# Reviewing minibinder designs for a Caenorhabditis MSP domain-containing protein

The target is an MSP domain-containing protein from Caenorhabditis.

Target sequence: MLITSIKDLLNSQINCSSPHHDLVVYPKWIVFYSDVNYKKPCFVKFFIQNRDRFPVVYTIKSKQKLFKIMDSSCGILQPGEKKTFKLYLLAADDWPLGVNDYVHKHLKLAIENLRIPYNIKPENKLESQTIAKNIWKRSITEWPMERMYTKISVMLEKCE

Starting binder: EISEETLEKIMKRVRERMKEENKDDPDEPPEPYPYFEKKEEDGNVYYTFAVPFGGRLQPVTVVGLVSPEESEKIKKELKEN

This is the structural model for those sequences.
Amino acid sequence: MLITSIKDLLNSQINCSSPHHDLVVYPKWIVFYSDVNYKKPCFVKFFIQNRDRFPVVYTIKSKQKLFKIMDSSCGILQPGEKKTFKLYLLAADDWPLGVNDYVHKHLKLAIENLRIPYNIKPENKLESQTIAKNIWKRSITEWPMERMYTKISVMLEKCE
Amino acid sequence: EISEETLEKIMKRVRERMKEENKDDPDEPPEPYPYFEKKEEDGNVYYTFAVPFGGRLQPVTVVGLVSPEESEKIKKELKEN
């Protein structure tokens, strides 16, 4: 019984479970530096990788509202699959607080995963993203303890 | 270009944060490998350091120097999305 679309998923009973490993992340530490008091935006690339032999759903989240990821921050990784993202740092004019409220603070990207059944084989990228978002939303109540967590540590530095 | 003095200060602060995040570990984190490579890609200058920690090299990526042309491209990308 194959699940290839969100329609299939909603008409099926599925059970998710704990991964054997959290996701590989690279780099584990990102430092942004500015000599213009963060008046210019920038980005850095990072990747995540599923080191388990089964598919997983992942999420990438930040508590602080100075970062953006253009690709979907929720999706499916097949066994061994690696995916590269751009982490954008918005210009400081778009930050909720001032530069000094974030410089030298302990910031992070939260990166979580959850094991999903093998019969989930999305037929295209849109269905893959839609299925992943649905499963992750359900995991909050249906499988809260089965998710694994890792992070990328982020720091902001500036020229004095 | 980021000066060597500034990079060393950044590395020291990263090491301090690693120490704070692992303060239940009795061993002091080892010194960072001073620099790994300098790379210019996509209009950004990147510095990558390797920091030995937890039995593995922990890569640290520092980014901060963006050309004016690339800065405008990023602004357009952010507006469109």

None of these binders has been made or tested, so all structures and effects on binding are predictions.

## The binder's sheet and the loop at position 42

The first candidate, p.Asp42Glu + p.Val62Phe, ranks worse than the reference, meaning the best design so far, here the starting binder. Glu42 keeps the loop's packing on target Phe43 and its salt bridge to Lys45, and also reaches Lys86. On the binder's third strand, Phe62 touches target Tyr33 as well as Val31. However, the first helix loses the packing of Ile10 on target Val31 and Val14 on target Trp29, so the ring may be crowding it.

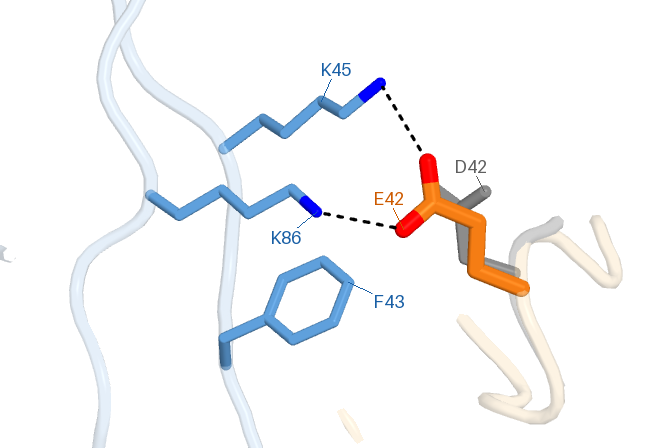
Binder p.Asp42Glu beside target Phe43, Lys45 and Lys86, with the old side chain gray, the new one orange and target residues blue. Here and below, any dashes link polar atoms that lie close in one sampled model; the description keeps to bonds found in a majority of the models.

The pair p.Ile2Met + p.Asp42Trp also ranks lower. Met2, near the binder's N terminus, packs on target Tyr33 as isoleucine does. Trp42 still lies against target Phe43 but has no charge to pair with Lys45. That lost salt bridge is a plausible cost, though neither replacement is tried alone.

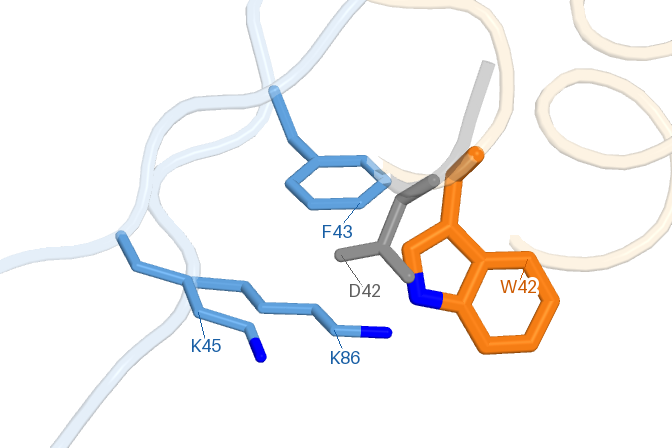
Binder p.Asp42Trp with target Phe43, Lys45 and Lys86.

With p.Val63Ile + p.Glu77Leu, the ranking is essentially unchanged, and the reference stays. Ile63 preserves the backbone hydrogen bonds that pair the third strand with target Val31 and Tyr33, and extends its packing to Cys42. In the second helix, Leu77 exchanges a hydrogen bond to target Tyr88 for nonpolar contact with that ring and Met70, while binder Leu78 leaves target Pro41. The gains and losses may offset each other.

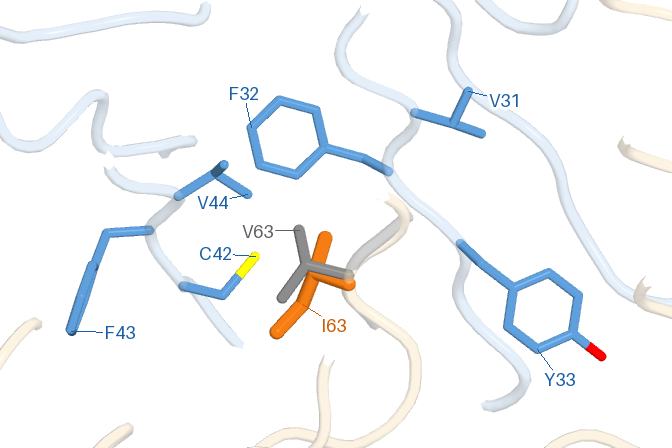
Binder p.Val63Ile among target Val31, Phe32, Tyr33, Cys42 and Val44.

The candidate p.Glu21Trp + p.Asp42Val ranks far worse. In the first helix, Trp21 packs on target Trp29, Lys105 and His106 but gives up the salt bridge to Lys151. Val42 makes no lasting contact with the target. Binder Val14 also comes away from target Trp29, and binder Arg17 from His106. Removing acidic partners for target lysines at separate sites probably contributes to the large drop.

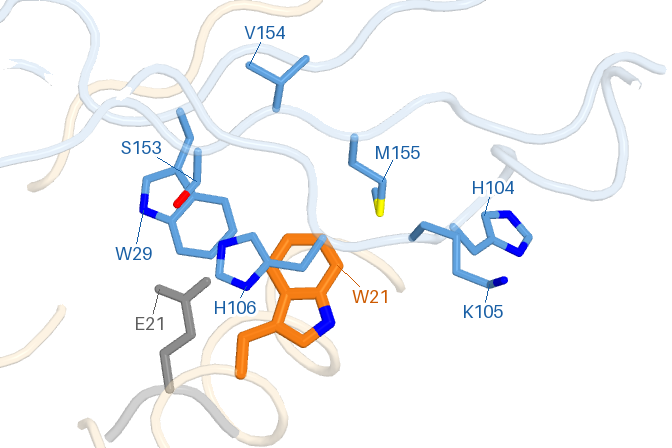
Binder p.Glu21Trp near target Trp29, Lys105, His106 and Ser153.

## The third strand and the helices around it

Combining p.Pro59Phe + p.Val62Glu is expected to hurt binding. Phe59 loses proline's fit against target Tyr26 and Pro27, and Glu62 leaves Val31, only grazing Tyr33 and Ser34. The binder shifts position, gaining contact with target Pro41 and Met70 while its Ile10, Val14 and Thr61 lose packing. A carboxylate is likely a poor match for the nonpolar surroundings of position 62, but the phenylalanine may share the blame.

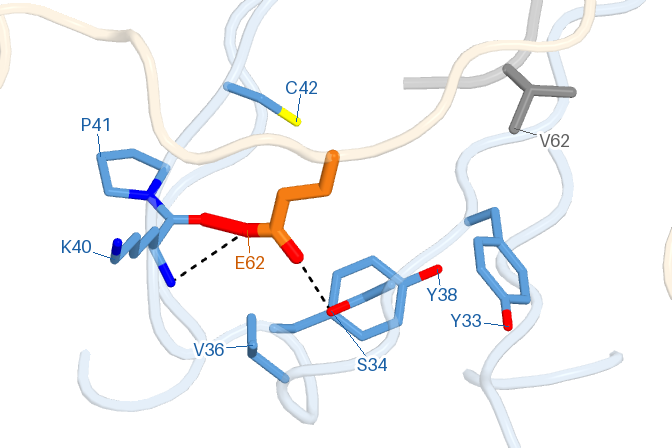
Binder p.Val62Glu near target Tyr33 and Ser34, with the old binder laid onto the new pose.

On its own, p.Glu77Gly ranks lower than the reference. The hydrogen bond to target Tyr88 disappears, Gly77 merely brushes Met70, and binder Leu78 loses target Pro41. Since the leucine candidate holds its rank without that hydrogen bond, the more likely need is a side chain that reaches Tyr88. Glycine's flexibility may also destabilize the helix.

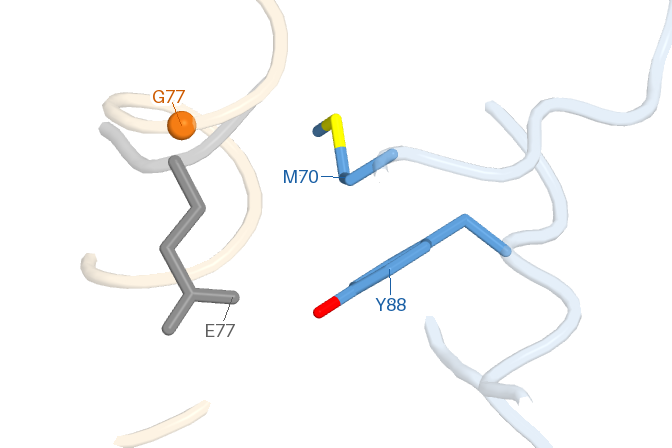
Binder p.Glu77Gly with target Met70 and Tyr88.

A reduction in affinity is predicted for p.Asp42Val + p.Val62Tyr. Val42 again lacks the contacts with target Phe43 and Lys45. Tyr62 packs on target Val31, as the smaller valine does, while binder Ile10 loses target Tyr33 and binder Val66 loses Cys42. As with phenylalanine, a ring at 62 coincides with less packing by Ile10, which suggests there is little room here.

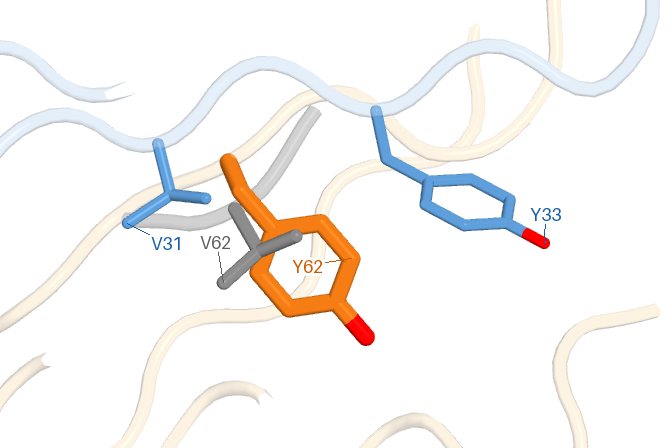
Binder p.Val62Tyr beside target Val31 and Tyr33.

The conservative pair p.Ile10Leu + p.Glu77Asp ranks worse. Leu10 keeps target Tyr33 and Glu157 but misses Val31. Asp77, a carbon shorter than glutamate, loses the hydrogen bond to target Tyr88 and hardly reaches the ring, and binder Leu78 again leaves target Pro41. New hydrogen bonds from binder Arg17 to target His106 and the Lys105 backbone do not make up the difference. Shape and reach appear to matter even when chemical character is preserved.

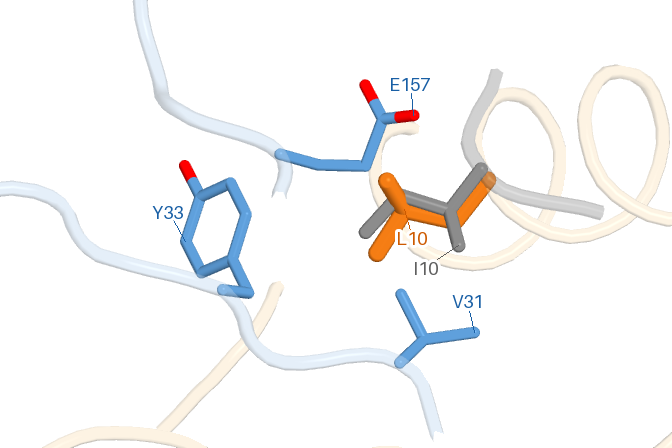
Binder p.Ile10Leu with target Val31, Tyr33 and Glu157.

For p.Val63Ser + p.Asn81Trp, the ranking stays about level, and neither replacement is kept. Ser63 stops packing on target Phe32 and Val44 but retains the strand's backbone hydrogen bonds, which may be this position's main job. At the C terminus, Trp81 spreads over target Lys68, Ile69 and Met70 in place of a backbone hydrogen bond to Lys68. Its larger surface could be compensating for packing lost elsewhere.

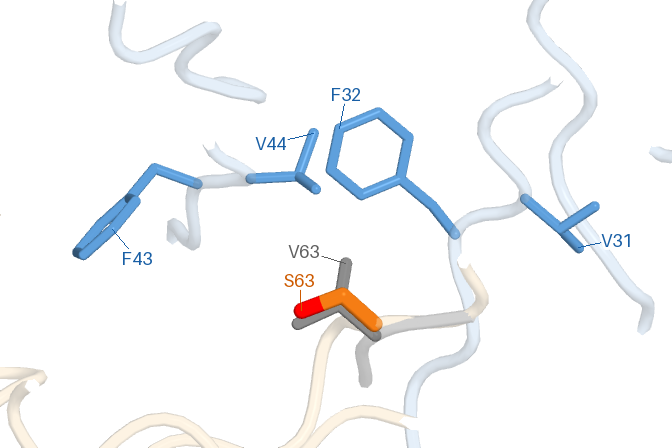
Binder p.Val63Ser near target Val31, Phe32 and Val44.

## The patches around target Tyr88 and Trp29

The single replacement p.Leu78Phe is expected to reduce affinity. Leu78, in the second helix, sits among target Pro41, Lys68, Met70, Tyr88 and Leu90. Phenylalanine keeps these except Pro41, and binder Asn81 loses its backbone hydrogen bond to target Lys68. The site is largely hydrophobic, but a rigid ring may be too bulky to let the helix end settle into it.

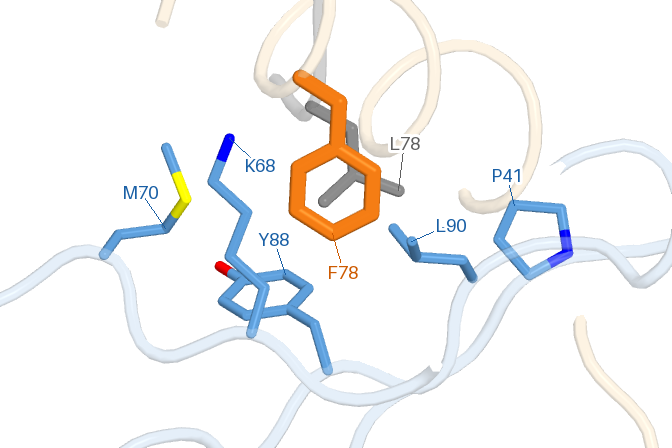
Binder p.Leu78Phe among target Pro41, Lys68, Met70, Tyr88 and Leu90.

There is no clear change in rank with p.Pro59Ala + p.Val60Met, so the reference stands. Ala59 still packs on target Tyr26 and Pro27 and adds backbone hydrogen bonds with Lys28 and Trp29; unlike proline, alanine has an amide hydrogen to donate. Met60 reaches target Val31 as well as Trp29. The contacts do not explain why these additions bring no benefit.

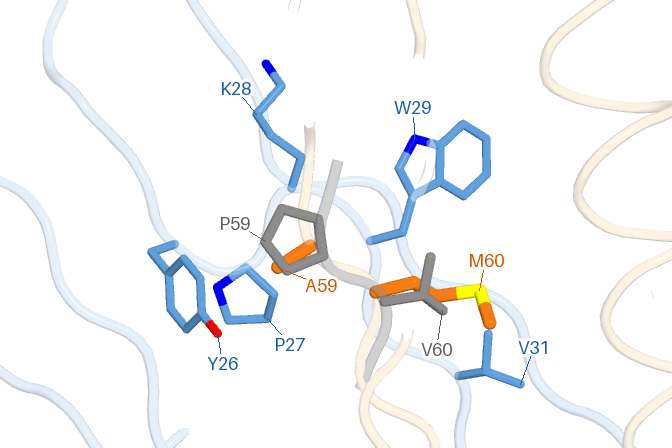
Binder p.Pro59Ala + p.Val60Met along target Tyr26, Pro27, Lys28, Trp29 and Val31.

The candidate p.Ser71Gly + p.Leu78Ile ranks better and becomes the reference. Position 71, in the second helix, only skims the target near Pro41 both before and after. Ile78 packs more narrowly than leucine, on target Tyr88 and Leu90, and its backbone forms a hydrogen bond to Lys68. Further away, binder Val14 gains target Met155, and binder Glu21 a hydrogen bond to Ser153. A compact branched side chain may seat the helix better, although the glycine's share cannot be separated out.

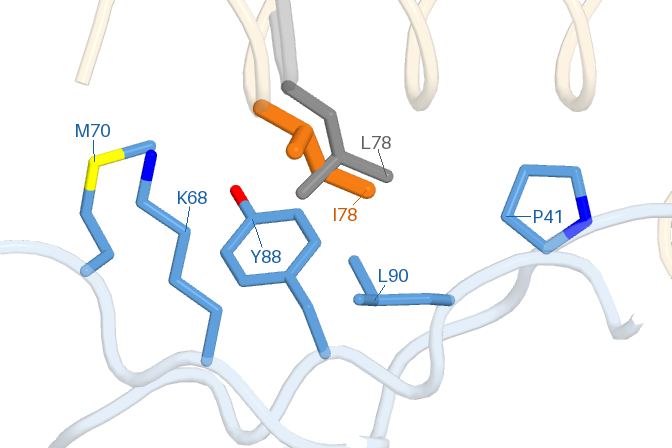
Binder p.Leu78Ile with target Pro41, Lys68, Met70, Tyr88 and Leu90.

Against this reference, p.Arg17Phe ranks lower. Arg17 in the first helix both packs on target Trp29, His106 and Met155 and donates hydrogen bonds to the backbone of Leu107 and Val154. Phenylalanine reproduces the packing, adding Lys105, but cannot form those bonds. Binder Val14, Glu20 and Glu21 lose contacts too. The site seems to suit arginine's combination of a long nonpolar stem and a polar tip.

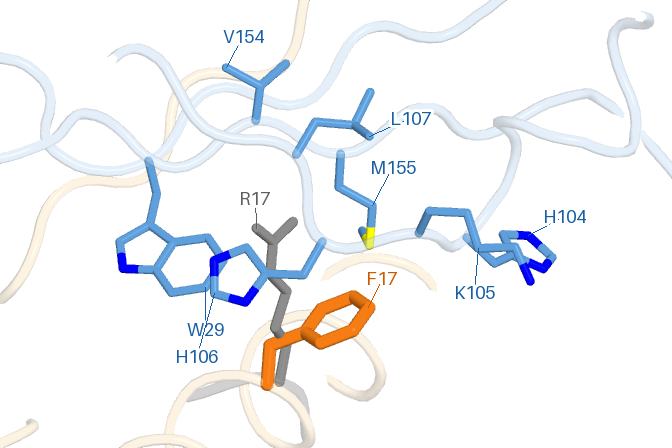
Binder p.Arg17Phe near target Trp29, His106, Leu107, Val154 and Met155.

## The sheet near target Phe43 and the outer contacts

Together, p.Tyr46Phe + p.Val63Ala are expected to enhance affinity, and both carry forward. On the second strand, Phe46 gives up tyrosine's hydrogen bond to the backbone of target Phe43 and packs on both Phe43 and Val44. Ala63 maintains the strand pairing and touches target Phe32 and Val44. Binder Asn44, Thr61 and Ile78 gain packing on target Phe43, Val44 and Pro41 respectively, though binder Val62 loses target Val31. Trimming both side chains may let the nonpolar faces fit more closely.

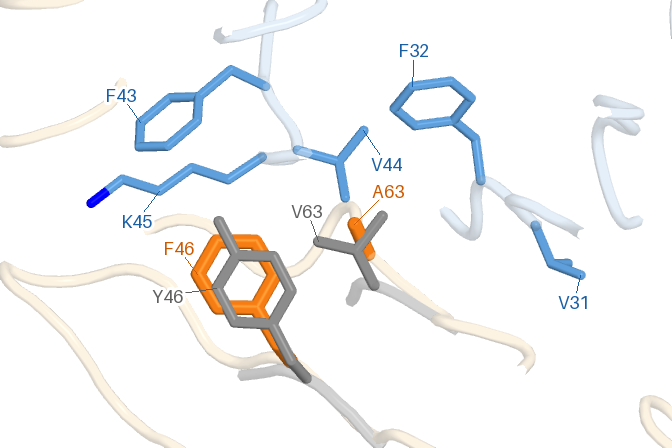
Binder p.Tyr46Phe + p.Val63Ala with target Val31, Phe32, Phe43 and Val44.

Shortening two side chains with p.Ile2Val + p.Glu20Asp gives a lower rank. Val2 still packs on target Tyr33. In the first helix, Asp20 loses both the hydrogen bond and the packing that glutamate makes with target His106, and binder Arg17 leaves target Met155. Lost reach at position 20 is the more visible explanation, though it is not isolated.

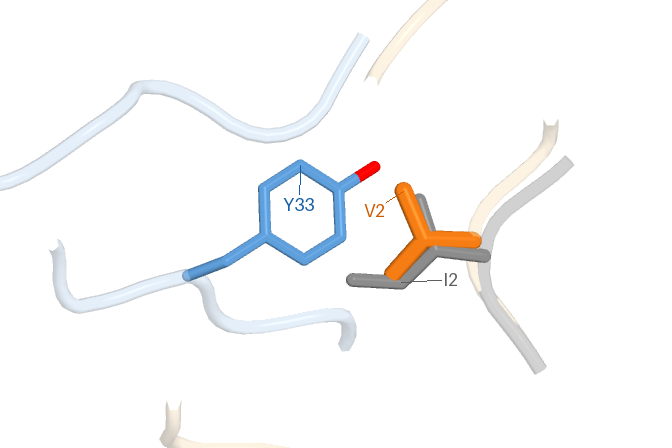
Binder p.Ile2Val against target Tyr33.

The candidate p.Glu20Leu + p.Glu21Lys is expected to hurt as well. Leu20 has no stable contact with target His106. Lys21 gives up packing on target Trp29 and hydrogen bonds to His106 and Ser153, and puts a positive charge near Lys151 where there was a salt bridge. Binder Arg17 finds target Glu157, but it and Val14 both leave Trp29. Alongside the earlier tryptophan candidate, this suggests that position 21 is better left acidic.

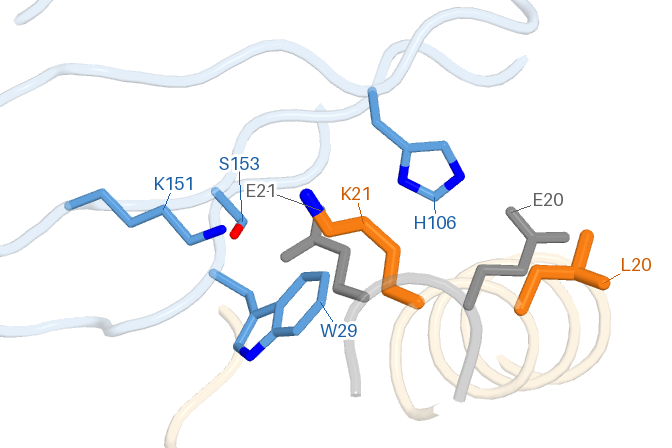
Binder p.Glu20Leu + p.Glu21Lys near target Trp29, His106, Lys151 and Ser153.

Taken alone, p.Asn44Val ranks higher and gives a new reference. On the second strand, asparagine packs only on target Phe43, whereas valine covers Cys42 too. Nearby, binder Asp42 regains target Phe43 and forms a salt bridge to Lys86, while binder Ala63 and Leu65 lose some packing. Valine favors strands and avoids placing a polar amide against this hydrophobic patch, and either property could account for the gain.

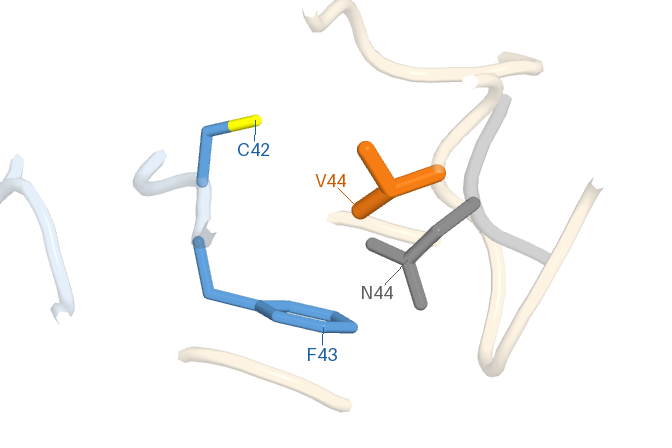
Binder p.Asn44Val against target Cys42 and Phe43.

The pair p.Phe53Trp + p.Pro68Asp ranks on a par with the reference and is not adopted. Position 53, on the second strand, makes no sustained target contact with either ring. In the second helix, Asp68 trades proline's packing on target Val36 for contact with Lys40, without forming a salt bridge. Binder Ile78 gains target Met70 as binder Ile74 loses Cys42, so the exchange looks roughly even.

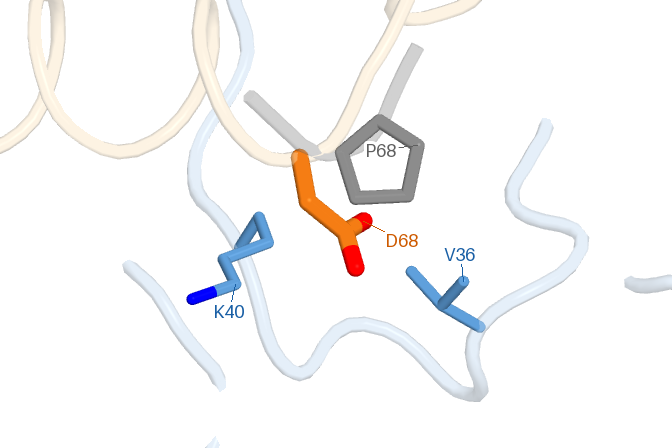
Binder p.Pro68Asp with target Val36 and Lys40.

## What the target wants from a binder

The best design overall carries p.Asn44Val + p.Tyr46Phe + p.Val63Ala + p.Ser71Gly + p.Leu78Ile. It ranks far higher than the starting binder, and its interface is predicted with confidence.

Final binder: EISEETLEKIMKRVRERMKEENKDDPDEPPEPYPYFEKKEEDGVVFYTFAVPFGGRLQPVTVAGLVSPEEGEKIKKEIKEN

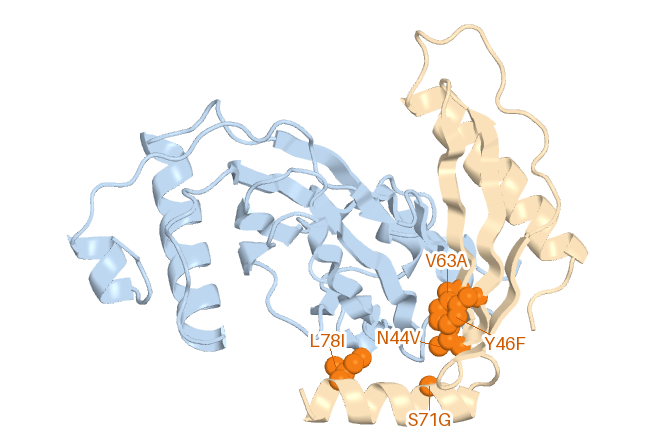
The whole final complex, with the target pale blue, the binder pale orange and side chains that differ from the start as orange spheres.

The predictions favor a binder strand, positions 59 to 63, paired through its backbone with the target from Lys28 to Tyr33. Compact side chains suit it: proline or alanine at 59, valine at 62 and alanine at 63, although 63 tolerates other residues. Beside it, they favor nonpolar cover for target Cys42, Phe43 and Val44, supplied by binder Val44 and Phe46. Of the retained replacements, only p.Asn44Val shows its benefit alone.

In the first helix, the favored arrangement has Ile10 on target Val31 and Tyr33, with Val14 and Met18 on target Trp29. Polar residues border this packing: binder Arg13 faces target Glu157, Arg17 and Glu20 engage target His106, and Glu21 pairs with target Lys151. In the second helix, binder Ile74 and Ile78 cover target Pro41 and Tyr88, and position 77 appears to need enough length to reach Tyr88. Binder Glu41 and Asp42 provide acidic partners for target Lys45 and Lys86.

The predictions argue against aromatic rings at binder positions 17 and 78, and against glycine at 77. With less certainty, because the replacements come in pairs, they also disfavor bulk or charge at 62, shortening the glutamates at 20 and 77, and losing the acids at 21 and 42.